# Mutating a minibinder against a PAS fold-4 domain

The target was a PAS fold-4 domain-containing protein from a Chloroflexota bacterium.

Target sequence: MITPVDKELEAWVHAHVVKKQNIAYALVDEQLRILASNEALPQWAVGSSNNIIEQSLLELFPELIGVEDILRQLARDPDLPFVLPQIQRSLPDGATRYFNLEIEPLPQFGHVLLVIITDVTTQTHLEQQLQQQQHELSLQDGTKLSGPPMRPDI

Starting minibinder: GVIIKVHASDLRDKVEQIIEEAKEKYNAEIDVRFYYEYDEEKNELRVTLYIFKYEGGKLVADPYIFYVPV

This is the structural model for those sequences.
Amino acid sequence: MITPVDKELEAWVHAHVVKKQNIAYALVDEQLRILASNEALPQWAVGSSNNIIEQSLLELFPELIGVEDILRQLARDPDLPFVLPQIQRSLPDGATRYFNLEIEPLPQFGHVLLVIITDVTTQTHLEQQLQQQQHELSLQDGTKLSGPPMRPDI
Amino acid sequence: GVIIKVHASDLRDKVEQIIEEAKEKYNAEIDVRFYYEYDEEKNELRVTLYIFKYEGGKLVADPYIFYVPV
């Protein structure tokens, strides 16, 4: 049996790993309102206030406007996770960041959804550089039949 | 997911290009959804194109958002 100190250490380790991997999350109800989040979530939200609890997920991530029916159905009738890949945010300094927004049901806890955000900025920039390089090679050689698939692992 | 400002005259060509590129990449195994909303104050359409595909046991919806002045 783990002692109270060992359980606190385990919880600290879980939080530390999530923070070190720059993972953001939110818990959302079936009306798409935020019930809880970690400290990393607001950095990805649009327009962001200092208090996001009870705000609509759609206000923070307007890229979801148009698929609300899919999300509400996922909360009520669990199915495959839903993903918006490579969402763009522009920072005040002009830098561009990209994230994947994944939403999955937690049916053991009721009609709630877990939103997971992962930073994919480096991967996105590398993909853009590869696409640019492949385009330049195609212009150079006419047709390049052996090129890799553009996005094999989205 | 890209945010694009575009004139109404260019919207169709941009959309067709994106859909054709997606069909080539995924062997035409995609679905599409359009959503639009008119902002009366800005006199502007916000058009979202979703390209859906199933990958790795997930439903992936790649959004392309266009802001179209009227």

Every structure here, and every gain or loss, was computed rather than measured.

## Mutant 1: positions 25, 26 and 59

Changing the binder's K to H at position 25, Y to R at 26 and L to R at 59 gave a mutant that scored below the starting design. The first two, in the binder's helix, made no lasting target contact. On the fourth strand, R59 kept leucine's backbone hydrogen bonds to target P81 and V83 and its packing against F82. A charge may suit that aromatic neighbor poorly, but the contacts gave no clear explanation.

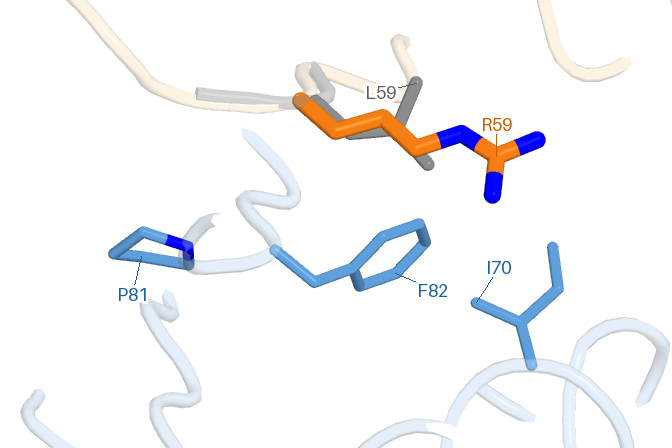
L to R at position 59 beside target I70, P81 and F82, with the old side chain gray, the new one orange and the target's residues blue. Each close-up shows one of several predicted models, with close polar atoms joined by dashes; the text counts only contacts that most of the models share.

## Mutant 2: positions 46 and 58

With R to K at position 46 and K to L at 58, the design ranked far lower and could not be placed reliably on the target. R46 had hydrogen-bonded to the backbone of target P62. K58 had lain against target P81 and V83 and formed a salt bridge with E102. Leucine cannot supply that charge, and lysine has less reach than arginine, so either mutation could have hurt.

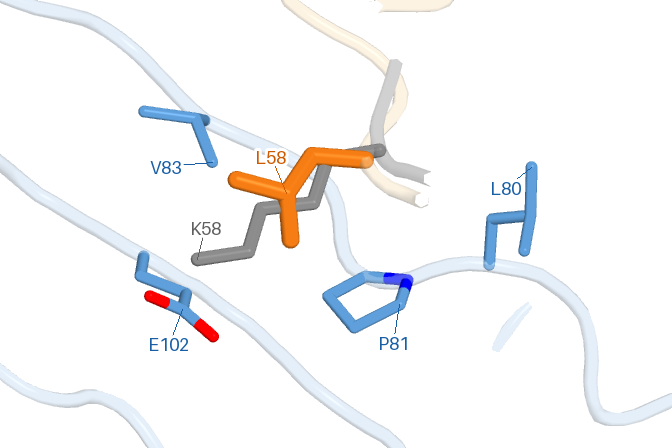
K to L at position 58, with target L80, P81, V83 and E102.

## Mutant 3: positions 25 and 59

K to M at position 25 and L to M at 59 together scored below the starting design. M25 reached target P148 and P149, while M59 kept leucine's contacts and added target I70. The extra packing did not explain the drop, a reminder that touching more of the target need not improve a design.

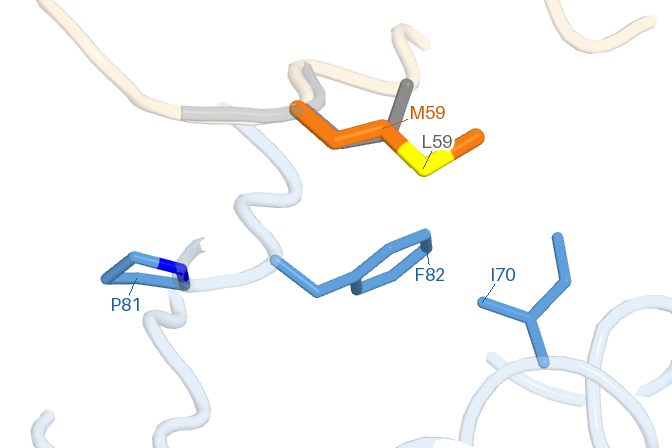
L to M at position 59, near target I70, P81 and F82.

## Mutant 4: positions 25, 33 and 46

This mutant combined K to E at position 25, R to Q at 33 and R to M at 46, and ranked far lower, with no dependable model of the complex. On the second strand, R33 had hydrogen-bonded to the backbone of target G66, paired with D69 and rested against I70. Neutral glutamine cannot form a salt bridge, and methionine cannot replace R46's hydrogen bond. Both were plausible causes.

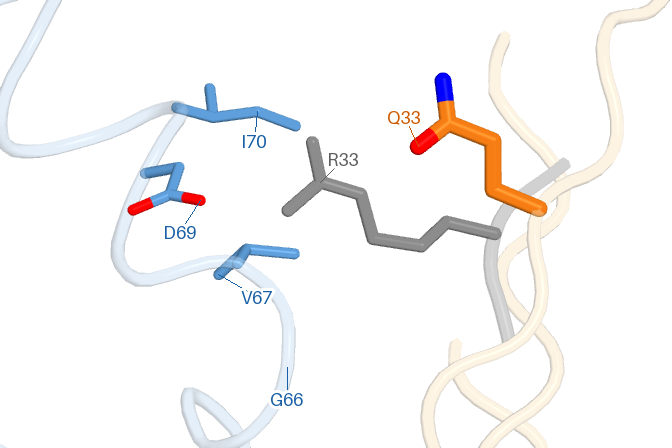
R to Q at position 33, with target G66, V67, D69 and I70.

## Mutant 5: positions 26, 59 and 60

Y to K at position 26, L to M at 59 and V to S at 60 scored far below the starting design, leaving the binding mode uncertain. Y26 had only grazed target R151, whereas L59 and V60 had packed against target F82 and P85. Serine offers less nonpolar surface than valine and favors strands less, which may have mattered.

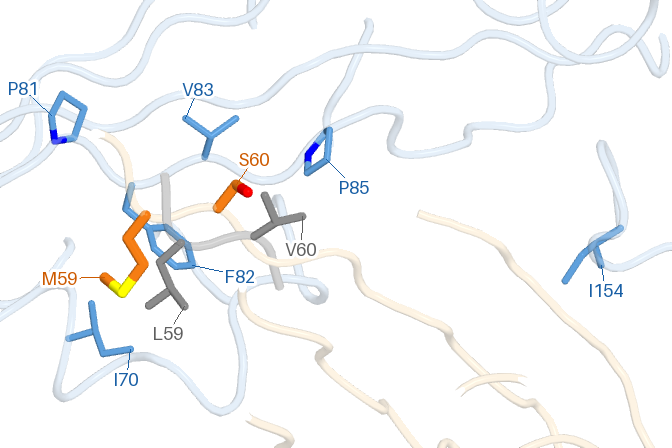
L to M at position 59 and V to S at 60, near target P81, F82, V83 and P85.

## Mutant 6: positions 26, 50 and 61

Next came Y to L at position 26, Y to V at 50 and A to S at 61. The mutant ranked far lower and had no convincing placement. On the third strand, Y50 had hydrogen-bonded to the backbone of target E63 and I65 while covering G66 and V67. Valine lacks both its hydroxyl and its reach. Serine also put a polar group where A61 had met target F82.

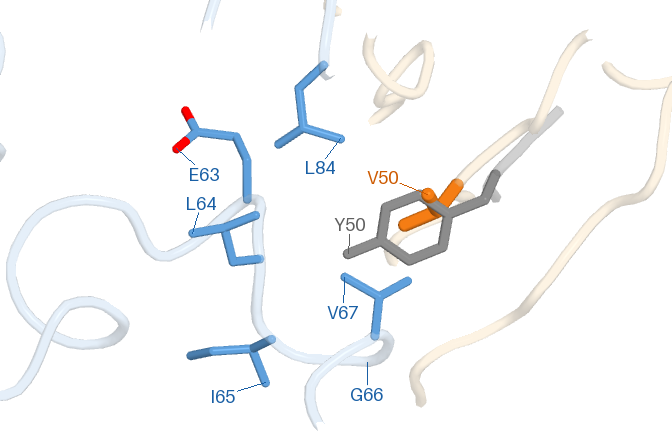
Y to V at position 50, laid onto the earlier design's pose, with target E63, I65, G66 and V67.

## Mutant 7: positions 26, 35 and 59

The combination of Y to H at position 26, Y to F at 35 and L to F at 59 scored far below the starting design. No trustworthy complex emerged. Y35, on the second strand, had lain against target I65 and G66, and phenylalanine keeps that ring. A bulkier residue 59 might have crowded target F82, but the cause remained unclear.

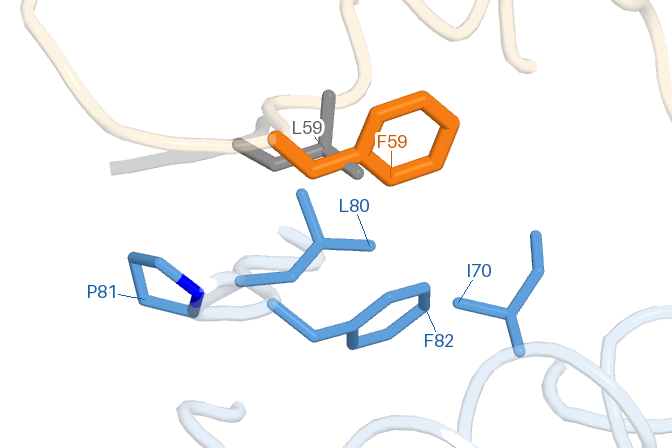
L to F at position 59, with target I70, L80, P81 and F82.

## Mutant 8: positions 37 and 63

E to R at position 37 and P to L at 63 ranked higher than the starting design, and this mutant became the working design. Residue 37 only brushed target I65, before and after. Binder P63 had packed against target L84, whereas leucine met target E63. Elsewhere, binder I3, F52 and V60 picked up target Q88, F82 and V83 respectively, while binder D62 left P85. Proline lacks a backbone NH and fits strands poorly, so replacing it may have let the fourth strand settle, although neither mutation was tried alone.

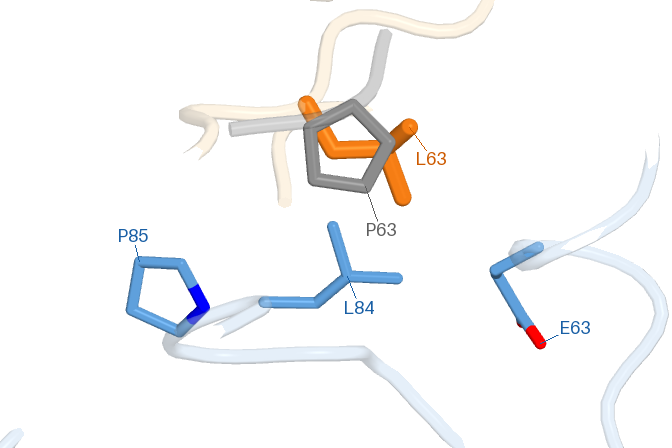
P to L at position 63, beside target E63, L84 and P85.

## Mutant 9: positions 54, 59 and 61

With Y to S at position 54, L to M at 59 and A to Y at 61, the mutant scored far below the working design. Serine gave up Y54's packing on target L80, which M59 now touched. Y61 reached target I70 as well as F82, while binder F52 lost both. The large new ring may have displaced F52 from this hydrophobic patch.

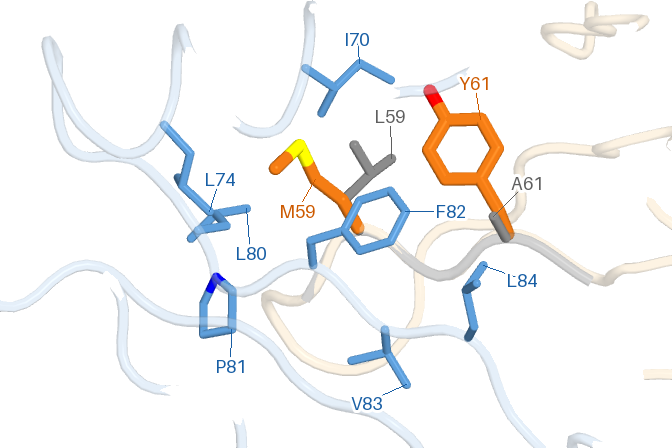
L to M at position 59 and A to Y at 61, near target I70, L80, F82 and V83.

## Mutant 10: positions 33, 35 and 52

R to K at position 33, Y to K at 35 and F to L at 52 ranked lower. K33 still touched target I70 but lost the D69 salt bridge and G66 hydrogen bond, suggesting that positive charge alone was not enough. K35 kept tyrosine's packing partners. F52 had spanned target V67, I70 and F82, but the smaller leucine only skimmed the last two.

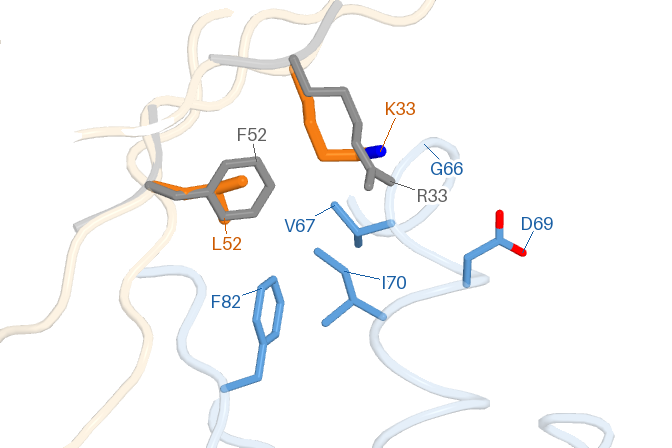
R to K at position 33 and F to L at 52, with target G66, V67, D69, I70 and F82.

## Mutant 11: positions 1, 3 and 48

Changing G to S at position 1, I to N at 3 and T to N at 48 scored above the working design, and all three mutations were carried forward. S1 kept glycine's backbone hydrogen bond with target Q86 and exchanged the one with P85 for a bond to Q88's backbone. N3 hydrogen-bonded to Q88, where isoleucine had only packed. N48 made slight contact with target E63, and one of Y50's hydrogen bonds moved from target I65 to G66. Polar side chains plausibly suited the glutamines better, though no mutation could be credited individually.

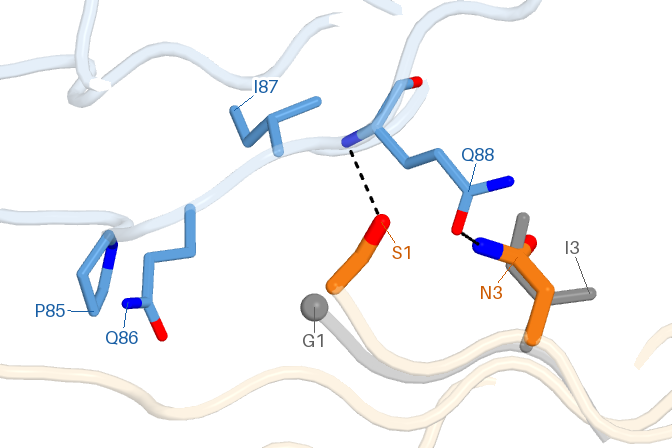
G to S at position 1 and I to N at 3, beside target P85, Q86, I87 and Q88.

## Mutant 12: positions 33, 58 and 65

This mutant carried R to E at position 33, K to A at 58 and I to T at 65, and ranked far lower than the new working design. E33 lost all of arginine's contacts, perhaps repelled by target D69. A58 retained target P81 but not V83 or E102, so both salt bridges were gone. Binder residue 65 lost only a faint contact with target E63.

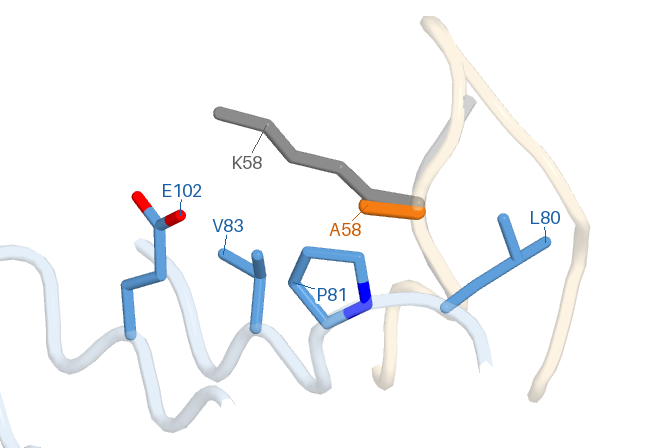
K to A at position 58, with target L80, P81, V83 and E102.

## Mutant 13: positions 52 and 63

F to V at position 52 with L to D at 63 scored far below the working design, and the complex could not be modelled with confidence. Valine was probably too short to span target V67, I70 and F82. Aspartate put a negative charge where leucine had touched the acidic target E63.

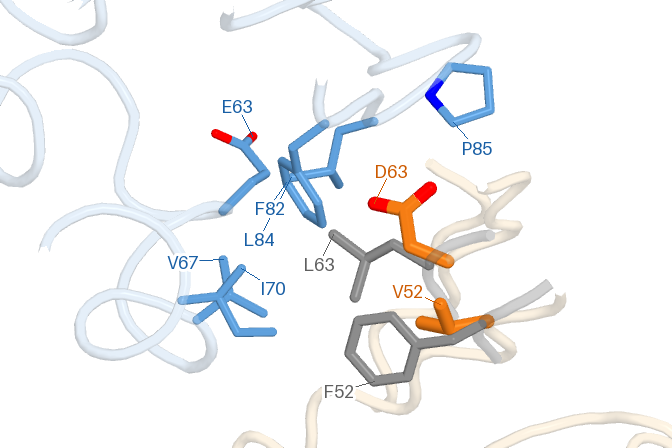
F to V at position 52 and L to D at 63, laid onto the earlier design's pose, with target E63, V67, I70 and F82.

## Mutant 14: positions 33 and 50

The pairing of R to Y at position 33 and Y to F at 50 ranked lower. Y33 merely grazed target G66 and had no salt bridge. F50 still packed against target V67 and L84 but, lacking a hydroxyl, lost the hydrogen bonds to E63 and G66. A new bond from binder N48 to the backbone of target I65 apparently did not compensate.

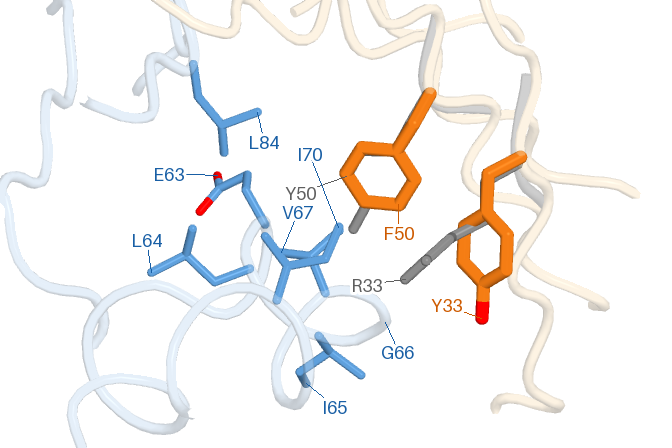
R to Y at position 33 and Y to F at 50, near target E63, G66, V67, I70 and L84.

## Mutant 15: positions 35, 50 and 59

Y to M at position 35, Y to S at 50 and L to V at 59 scored far below the working design. M35 held target I65 but lost G66. V59 kept leucine's contacts and added target L80. S50 lost all steady contact, the likeliest cause: a hydroxyl on so short a side chain probably could not reach the target.

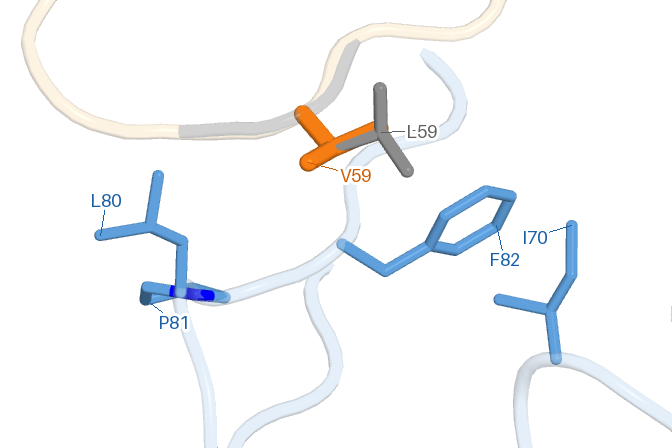
L to V at position 59, with target I70, L80, P81 and F82.

## Mutant 16: positions 35 and 52

With Y to F at position 35 and F to M at 52, the design ranked far lower and its placement was unreliable. Flexible methionine may have filled the target's V67, I70 and F82 patch less well than a ring. Mutant 7 had also carried F35 and lacked a reliable placement, so Y35's hydroxyl may matter in a way its contacts did not reveal.

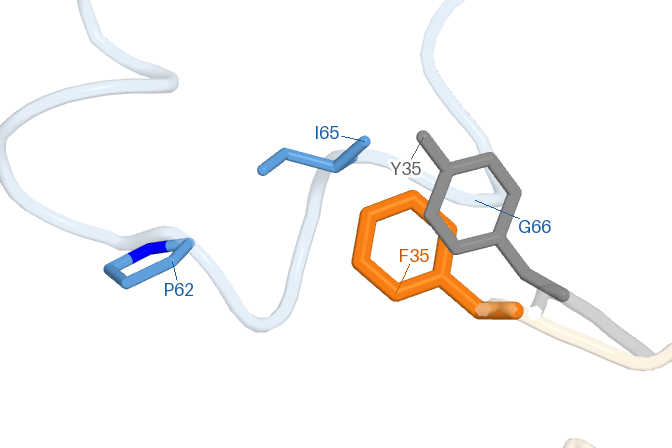
Y to F at position 35, laid onto the earlier design's pose, with target P62, I65 and G66.

## The final design

Mutant 11 was the best overall, ranking far higher than the start with a confidently predicted interface. It carried S1, N3, R37, N48 and L63.

Final sequence: SVNIKVHASDLRDKVEQIIEEAKEKYNAEIDVRFYYRYDEEKNELRVNLYIFKYEGGKLVADLYIFYVPV

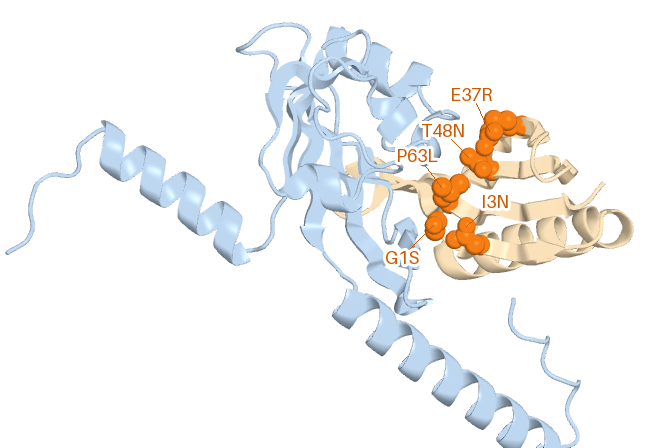
The whole final complex, with the target pale blue, the binder pale orange and the side chains that differ from the start as orange spheres.

## What this target wants

The predictions favor a binder strand whose backbone pairs with target P81 and V83, here through L59 and A61. Around it, they favor hydrophobic packing: leucine at 59 and a small residue at 61 against target F82, valine at 60 against P85, tyrosine at 54 against L80, and phenylalanine at 52 across V67, I70 and F82.

The favored polar anchors are binder R33 for target D69 and K58 for E102. Tyrosine at 50 offers both a ring and a hydroxyl for the target's E63 to V67 stretch, with binder Y35 alongside. Small polar residues at binder positions 1 and 3 appear to suit target Q86 and Q88, and leucine appears preferable to proline at binder position 63.

The predictions argue against shrinking the interface aromatics, removing either salt bridge, adding bulk at 61 or placing acids opposite target D69 and E63. Because every mutant combined mutations, each of these preferences is an inference.